# Nanobody mutants against a DUF6398 domain-containing protein

Target, a DUF6398 domain-containing protein from Gammaproteobacteria: MLKHSTKRIPVHLKDRFSKVENLITAYAKGNLDDEYLEYCLYLTAALARKKETPFTKGKEKLWACGIIHAIGMVNFLFDKNTKPFVSASDLYSDFGVSSSSGSARSKLIRDLFDMFPSDPNWTLPSRQYDNPLIWLASVNGHIVDIRQMPLEVQEQAFEQNIIPFIPQ

Starting nanobody, numbered sequentially along the chain: QVQLVESGGGLVQPGRSLRLSCAASGYTISSKTMAWYRQAPGKQRELVASISTGGSTNYADSVKGRFTISRDNGKNTVYLQMNSLKPEDTAVYYCNVYRDLYWGQGTQVTVSS

All structures and outcomes here were computed, and no affinity was measured.

## Y27D/L101F

According to the structural model, Y27D/L101F greatly decreased binding relative to the starting design, which remained the incumbent. Y27 in CDR1 had made no stable contact, whereas L101 in CDR3 had packed against target V139, A157 and I162. Phenylalanine may have fitted poorly there, but the mutant could not be placed reliably and neither change was isolated.

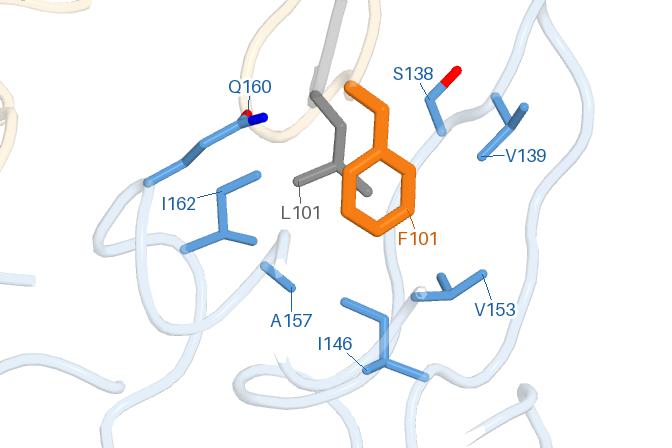
L101F near target V139, A157 and I162, with the old side chain gray, the new one orange and target residues blue. Throughout, dashed lines are the polar contacts of just the one model drawn; some don't hold up in repeat predictions, and the text doesn't count them.

## K32R/R99K

Our model suggested that K32R/R99K hindered recognition, and it was dropped. K32 in CDR1 had hydrogen-bonded to the backbone of target G141, and R99 in CDR3 to that of I134, L136 and I162. Lysine keeps arginine's charge but lacks its branched array of donors, a possible explanation, although the mutant's pose was uncertain.

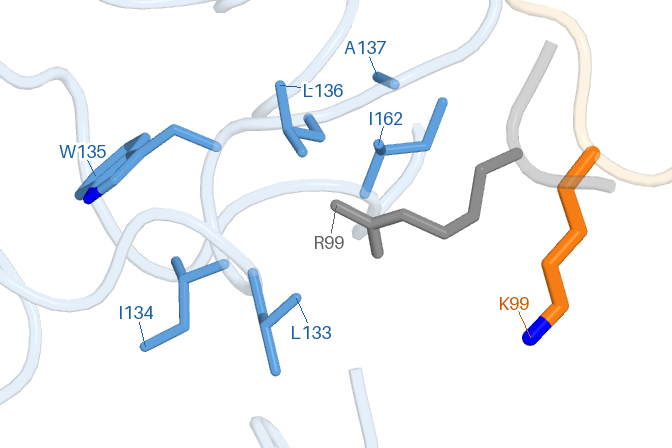
R99K near target I134, L136 and I162.

## Y102L

Computed against the incumbent, Y102L was positive for binding and was carried forward. Both side chains at this CDR3 position packed against target V139 and N140. The smaller leucine may have fitted more easily, but the contacts themselves did not explain the gain.

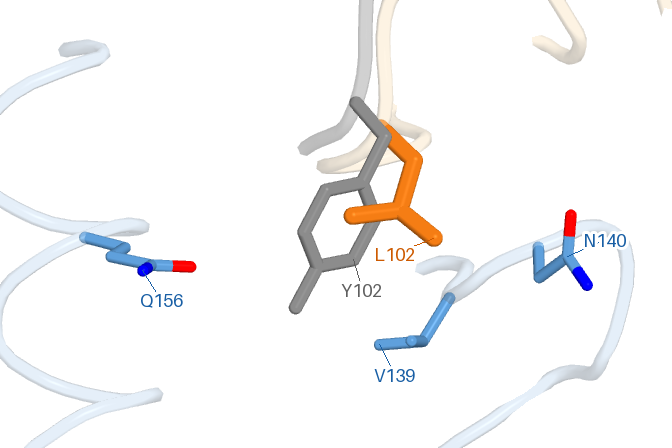
Y102L beside target V139, N140 and Q156.

## Y98K

Predicted affinity following Y98K turned out far lower, and tyrosine was retained. Y98 in CDR3 had only grazed target S138, yet this single change left no dependable pose. Its ring may therefore have supported the binding loop in a way that a flexible, charged lysine could not.

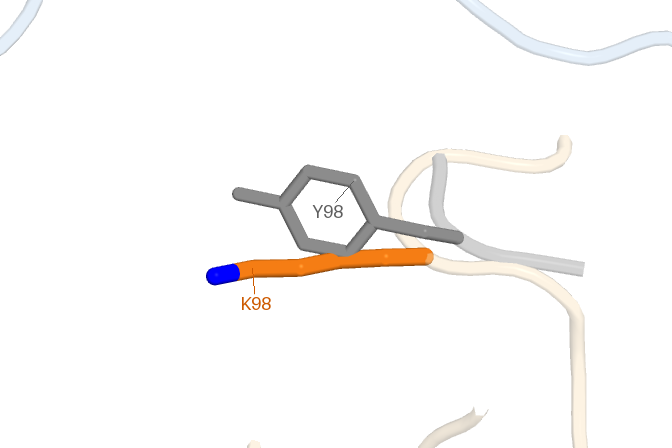
Y98K, with no target residue near enough to be drawn.

## G54D/D100E

In the structural model, G54D/D100E left binding essentially unaffected, so the incumbent stood. Position 54 in CDR2 had no lasting target contact in either form. In CDR3, the longer E100 reproduced the interactions of D100, packing along target S138, V139 and N140 and hydrogen-bonding to S138 and the backbone of N140 and G141.

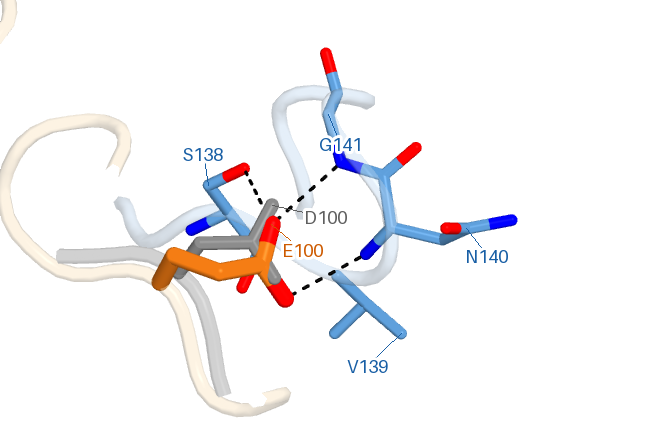
D100E beside target S138, V139, N140 and G141.

## N58R/D100E

The model indicated that N58R/D100E enhanced recognition, and this mutant became the incumbent. N58 in CDR2 had only brushed target D114, whereas the longer, positively charged R58 packed against that acidic residue. E100 again preserved the aspartate's contacts, while binder K32 lost its packing on target G141. R58 was the likelier source of the gain, though it was never tested alone.

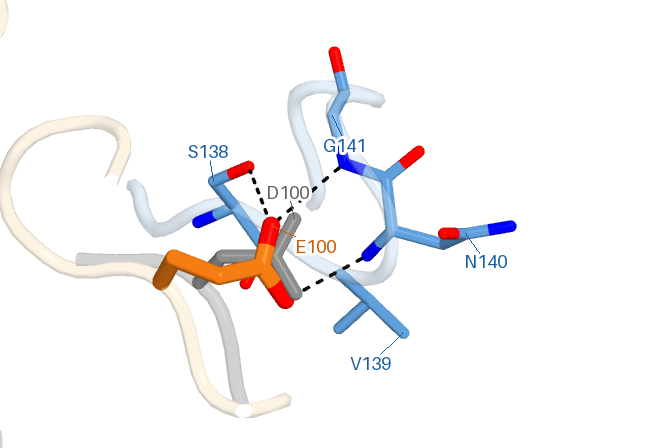
D100E with target residues S138 to G141.

## Y98F/L101D

The computed outcome for Y98F/L101D was strongly negative for binding, and the pair was discarded. Y98F removed only a hydroxyl at the edge of the interface. L101D put a charge where leucine had met the nonpolar target residues V139, A157 and I162. Burying a carboxylate is costly, making this the more plausible cause, but no trustworthy pose was obtained.

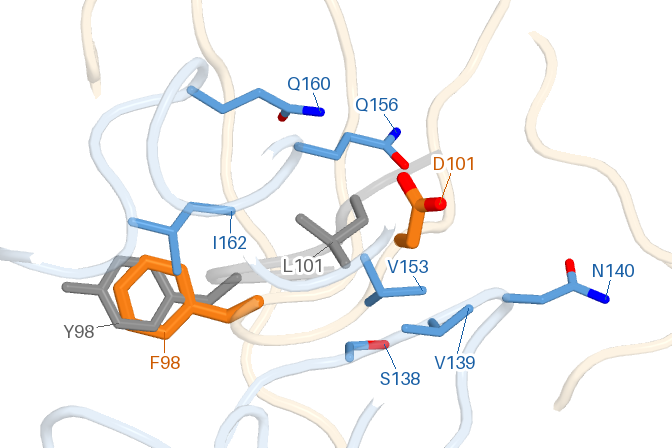
L101D and Y98F, laid onto the earlier design's pose, near target S138, V139 and I162.

## K32G/V97I

Modelled affinity following K32G/V97I was higher, and both changes entered the incumbent. Glycine gave up the hydrogen bond from K32 to target G141. In CDR3, V97 had lightly touched target S138, and the larger I97 also just reached G141. Binder Y27 now packed on G141, suggesting that CDR1 had settled differently, although the credit could not be divided between the changes.

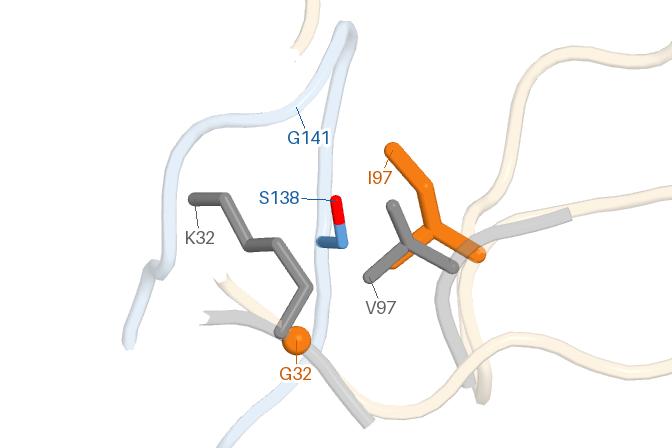
V97I and K32G near target S138 and G141.

## Y98W/E100F

According to the model, Y98W/E100F sharply decreased binding, and it was not kept. Phenylalanine could not replace the side-chain hydrogen bonds of E100 in the target's S138–G141 turn, and tryptophan added bulk at position 98. Either could have been responsible, since the mutant's placement was unresolved.

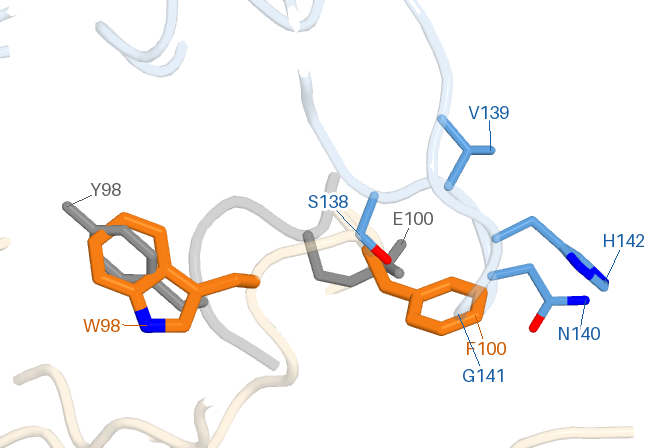
E100F and Y98W, laid onto the earlier design's pose, near target S138 to H142.

## Y27D/L101M

Our model suggested that Y27D/L101M severely hindered recognition, leaving the incumbent in place. D27 lost the tyrosine's packing on target G141. M101 kept the backbone hydrogen bonds to target S138 and Q160 and the packing on V139 and A157, but traded I162 for V153 and Q156. Either lost contact may have mattered.

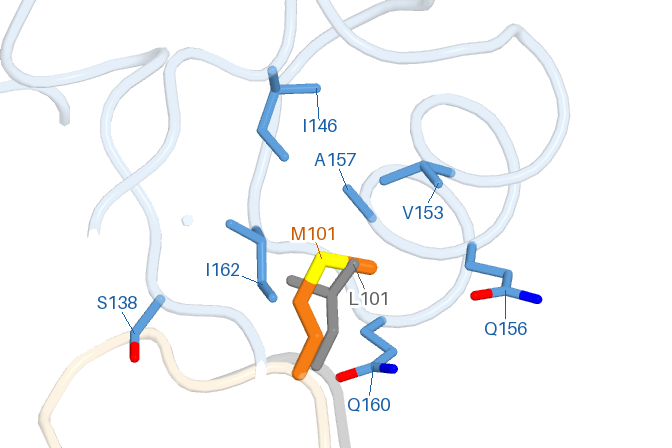
L101M among target V153, Q156, A157 and I162.

## Y98D/E100D

Computed against the incumbent, Y98D/E100D was markedly negative for binding and was rejected. D98 still skimmed target S138, and D100 kept the hydrogen bonds but no longer packed on target N140. Because aspartate had served at position 100 in earlier designs, losing the ring at 98 was the likelier cause.

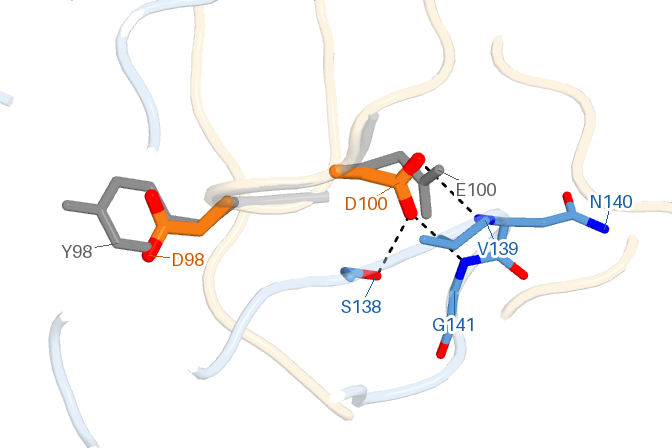
E100D and Y98D near target S138, V139 and N140.

## Y98P/L101V

Predicted affinity following Y98P/L101V was much lower, and neither change was retained. P98 remained in marginal contact with target S138, while the shorter V101 lost target I162 and gained Q156. Binder R99 picked up packing on I162, but the Y27–G141 and R58–D114 packing and the D61–K50 salt bridge (binder residue first) disappeared. Proline may have distorted the loop and shifted the whole nanobody.

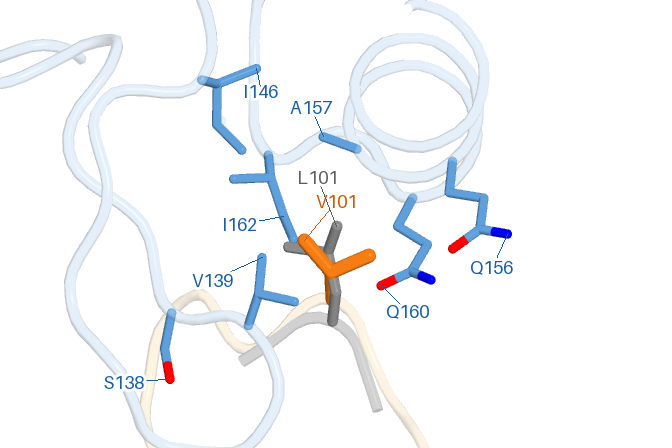
L101V among target V139, Q156, A157 and I162.

## Y27N/R99Y

The structural model showed Y27N/R99Y greatly decreasing binding, so the incumbent was unchanged. The mutant lacked both the ring that had rested on target G141 and the arginine that had bonded to the backbone of target I134, L136 and I162. Tyrosine probably could not reproduce that network, though the pose was too uncertain to tell.

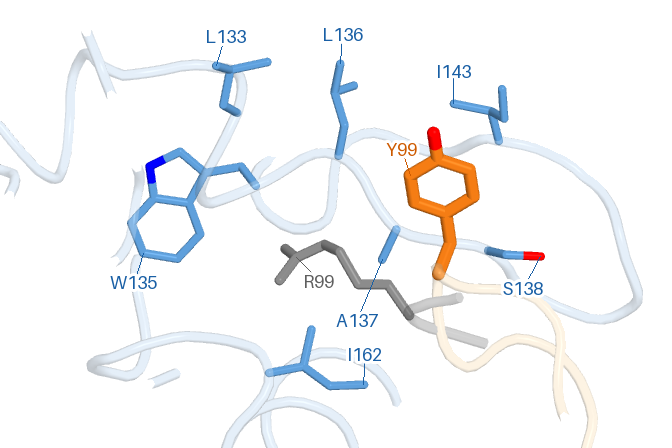
R99Y, laid onto the earlier design's pose, near target L136, A137 and I162.

## R99V/E100M

Our model suggested that R99V/E100M strongly hindered recognition, and it was set aside. No reliable complex emerged. Nonpolar side chains had replaced both the donor and the acceptor that engaged the target's backbone, probably leaving those polar groups without partners.

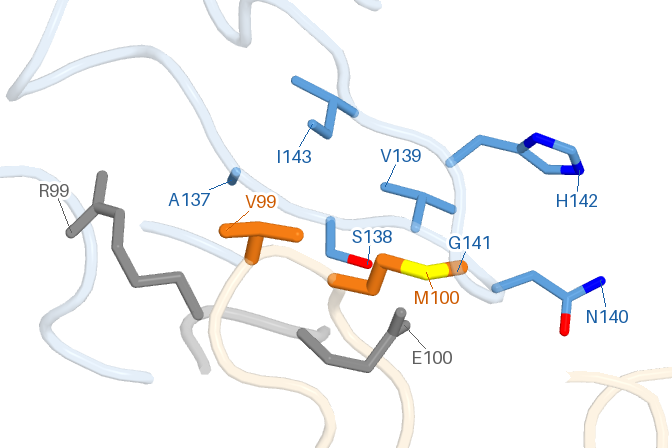
R99V and E100M, laid onto the earlier design's pose, near target A137 to I143.

## Y27R/L101M

The computed result for Y27R/L101M was strongly negative for binding, and the incumbent was kept. R27 preserved packing on target G141 and added a hydrogen bond to its backbone. M101 again exchanged target I162 for V153 and Q156. Binder D61 gained packing on target K50, but binder V2 and R99 lost theirs on N140 and A137, respectively. Both L101M mutants thus fared poorly, implicating methionine without isolating it.

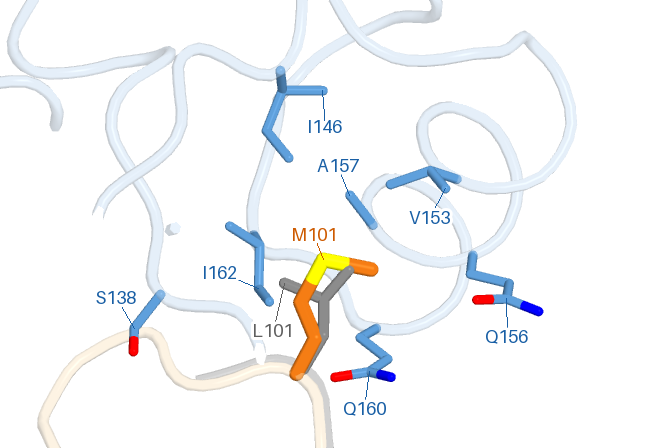
L101M near target V153, Q156, A157 and I162.

## R58K/Y98F

Predicted affinity following R58K/Y98F was about unchanged, and the pair was not adopted. R58 had packed against target D114 and formed a salt bridge with it in the incumbent, whereas K58 made only faint contact. F98, like tyrosine, grazed target S138. Unless the changes offset each other, neither the salt bridge nor the hydroxyl was essential.

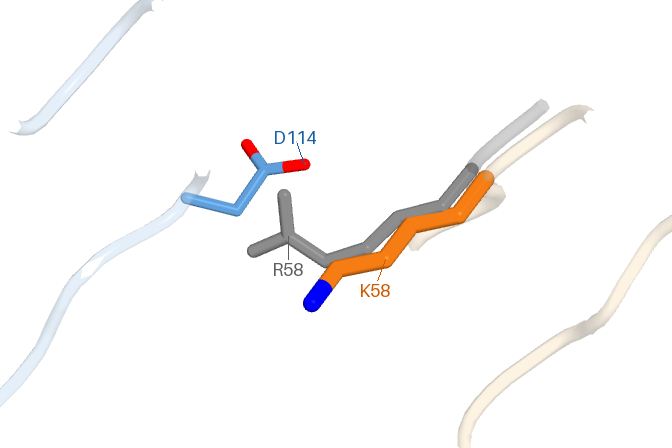
R58K beside target D114.

## Final design

The best design carried K32G/N58R/V97I/D100E/Y102L. It was predicted to bind far better than the starting nanobody, with a confidently modelled interface.

Final sequence: QVQLVESGGGLVQPGRSLRLSCAASGYTISSGTMAWYRQAPGKQRELVASISTGGSTRYADSVKGRFTISRDNGKNTVYLQMNSLKPEDTAVYYCNIYRELLWGQGTQVTVSS

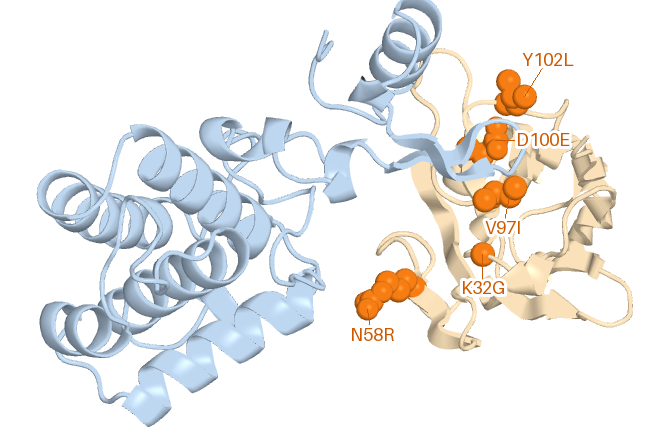
The final complex, with the target pale blue, the binder pale orange and side chains that differ from the start as orange spheres.

## What the predictions favored

CDR3 carried the interface, with binder positions 99 and 101 pairing backbone to backbone with the target strand at S138. The predictions favored arginine at 99 for the backbone of target I134, L136 and I162, and glutamate or aspartate at 100 for the S138–G141 turn. Leucine suited 101, against target V139, A157 and I162, and outperformed tyrosine at 102, beside N140. Position 98 appeared to need tyrosine or phenylalanine despite its slight contact.

Around this core, the favored design combined G32 and I97 with Y27 on target G141 and R58 at target D114, where lysine also seemed acceptable. Binder framework residues V2, Q44, D61 and W103 contacted target N140, K3, K50 and Q160, respectively.

The predictions argued against replacing R99 or L101, even conservatively, and against nonpolar residues at 100 or charge, proline or tryptophan at 98. Apart from Y98K, these warnings rested on paired changes.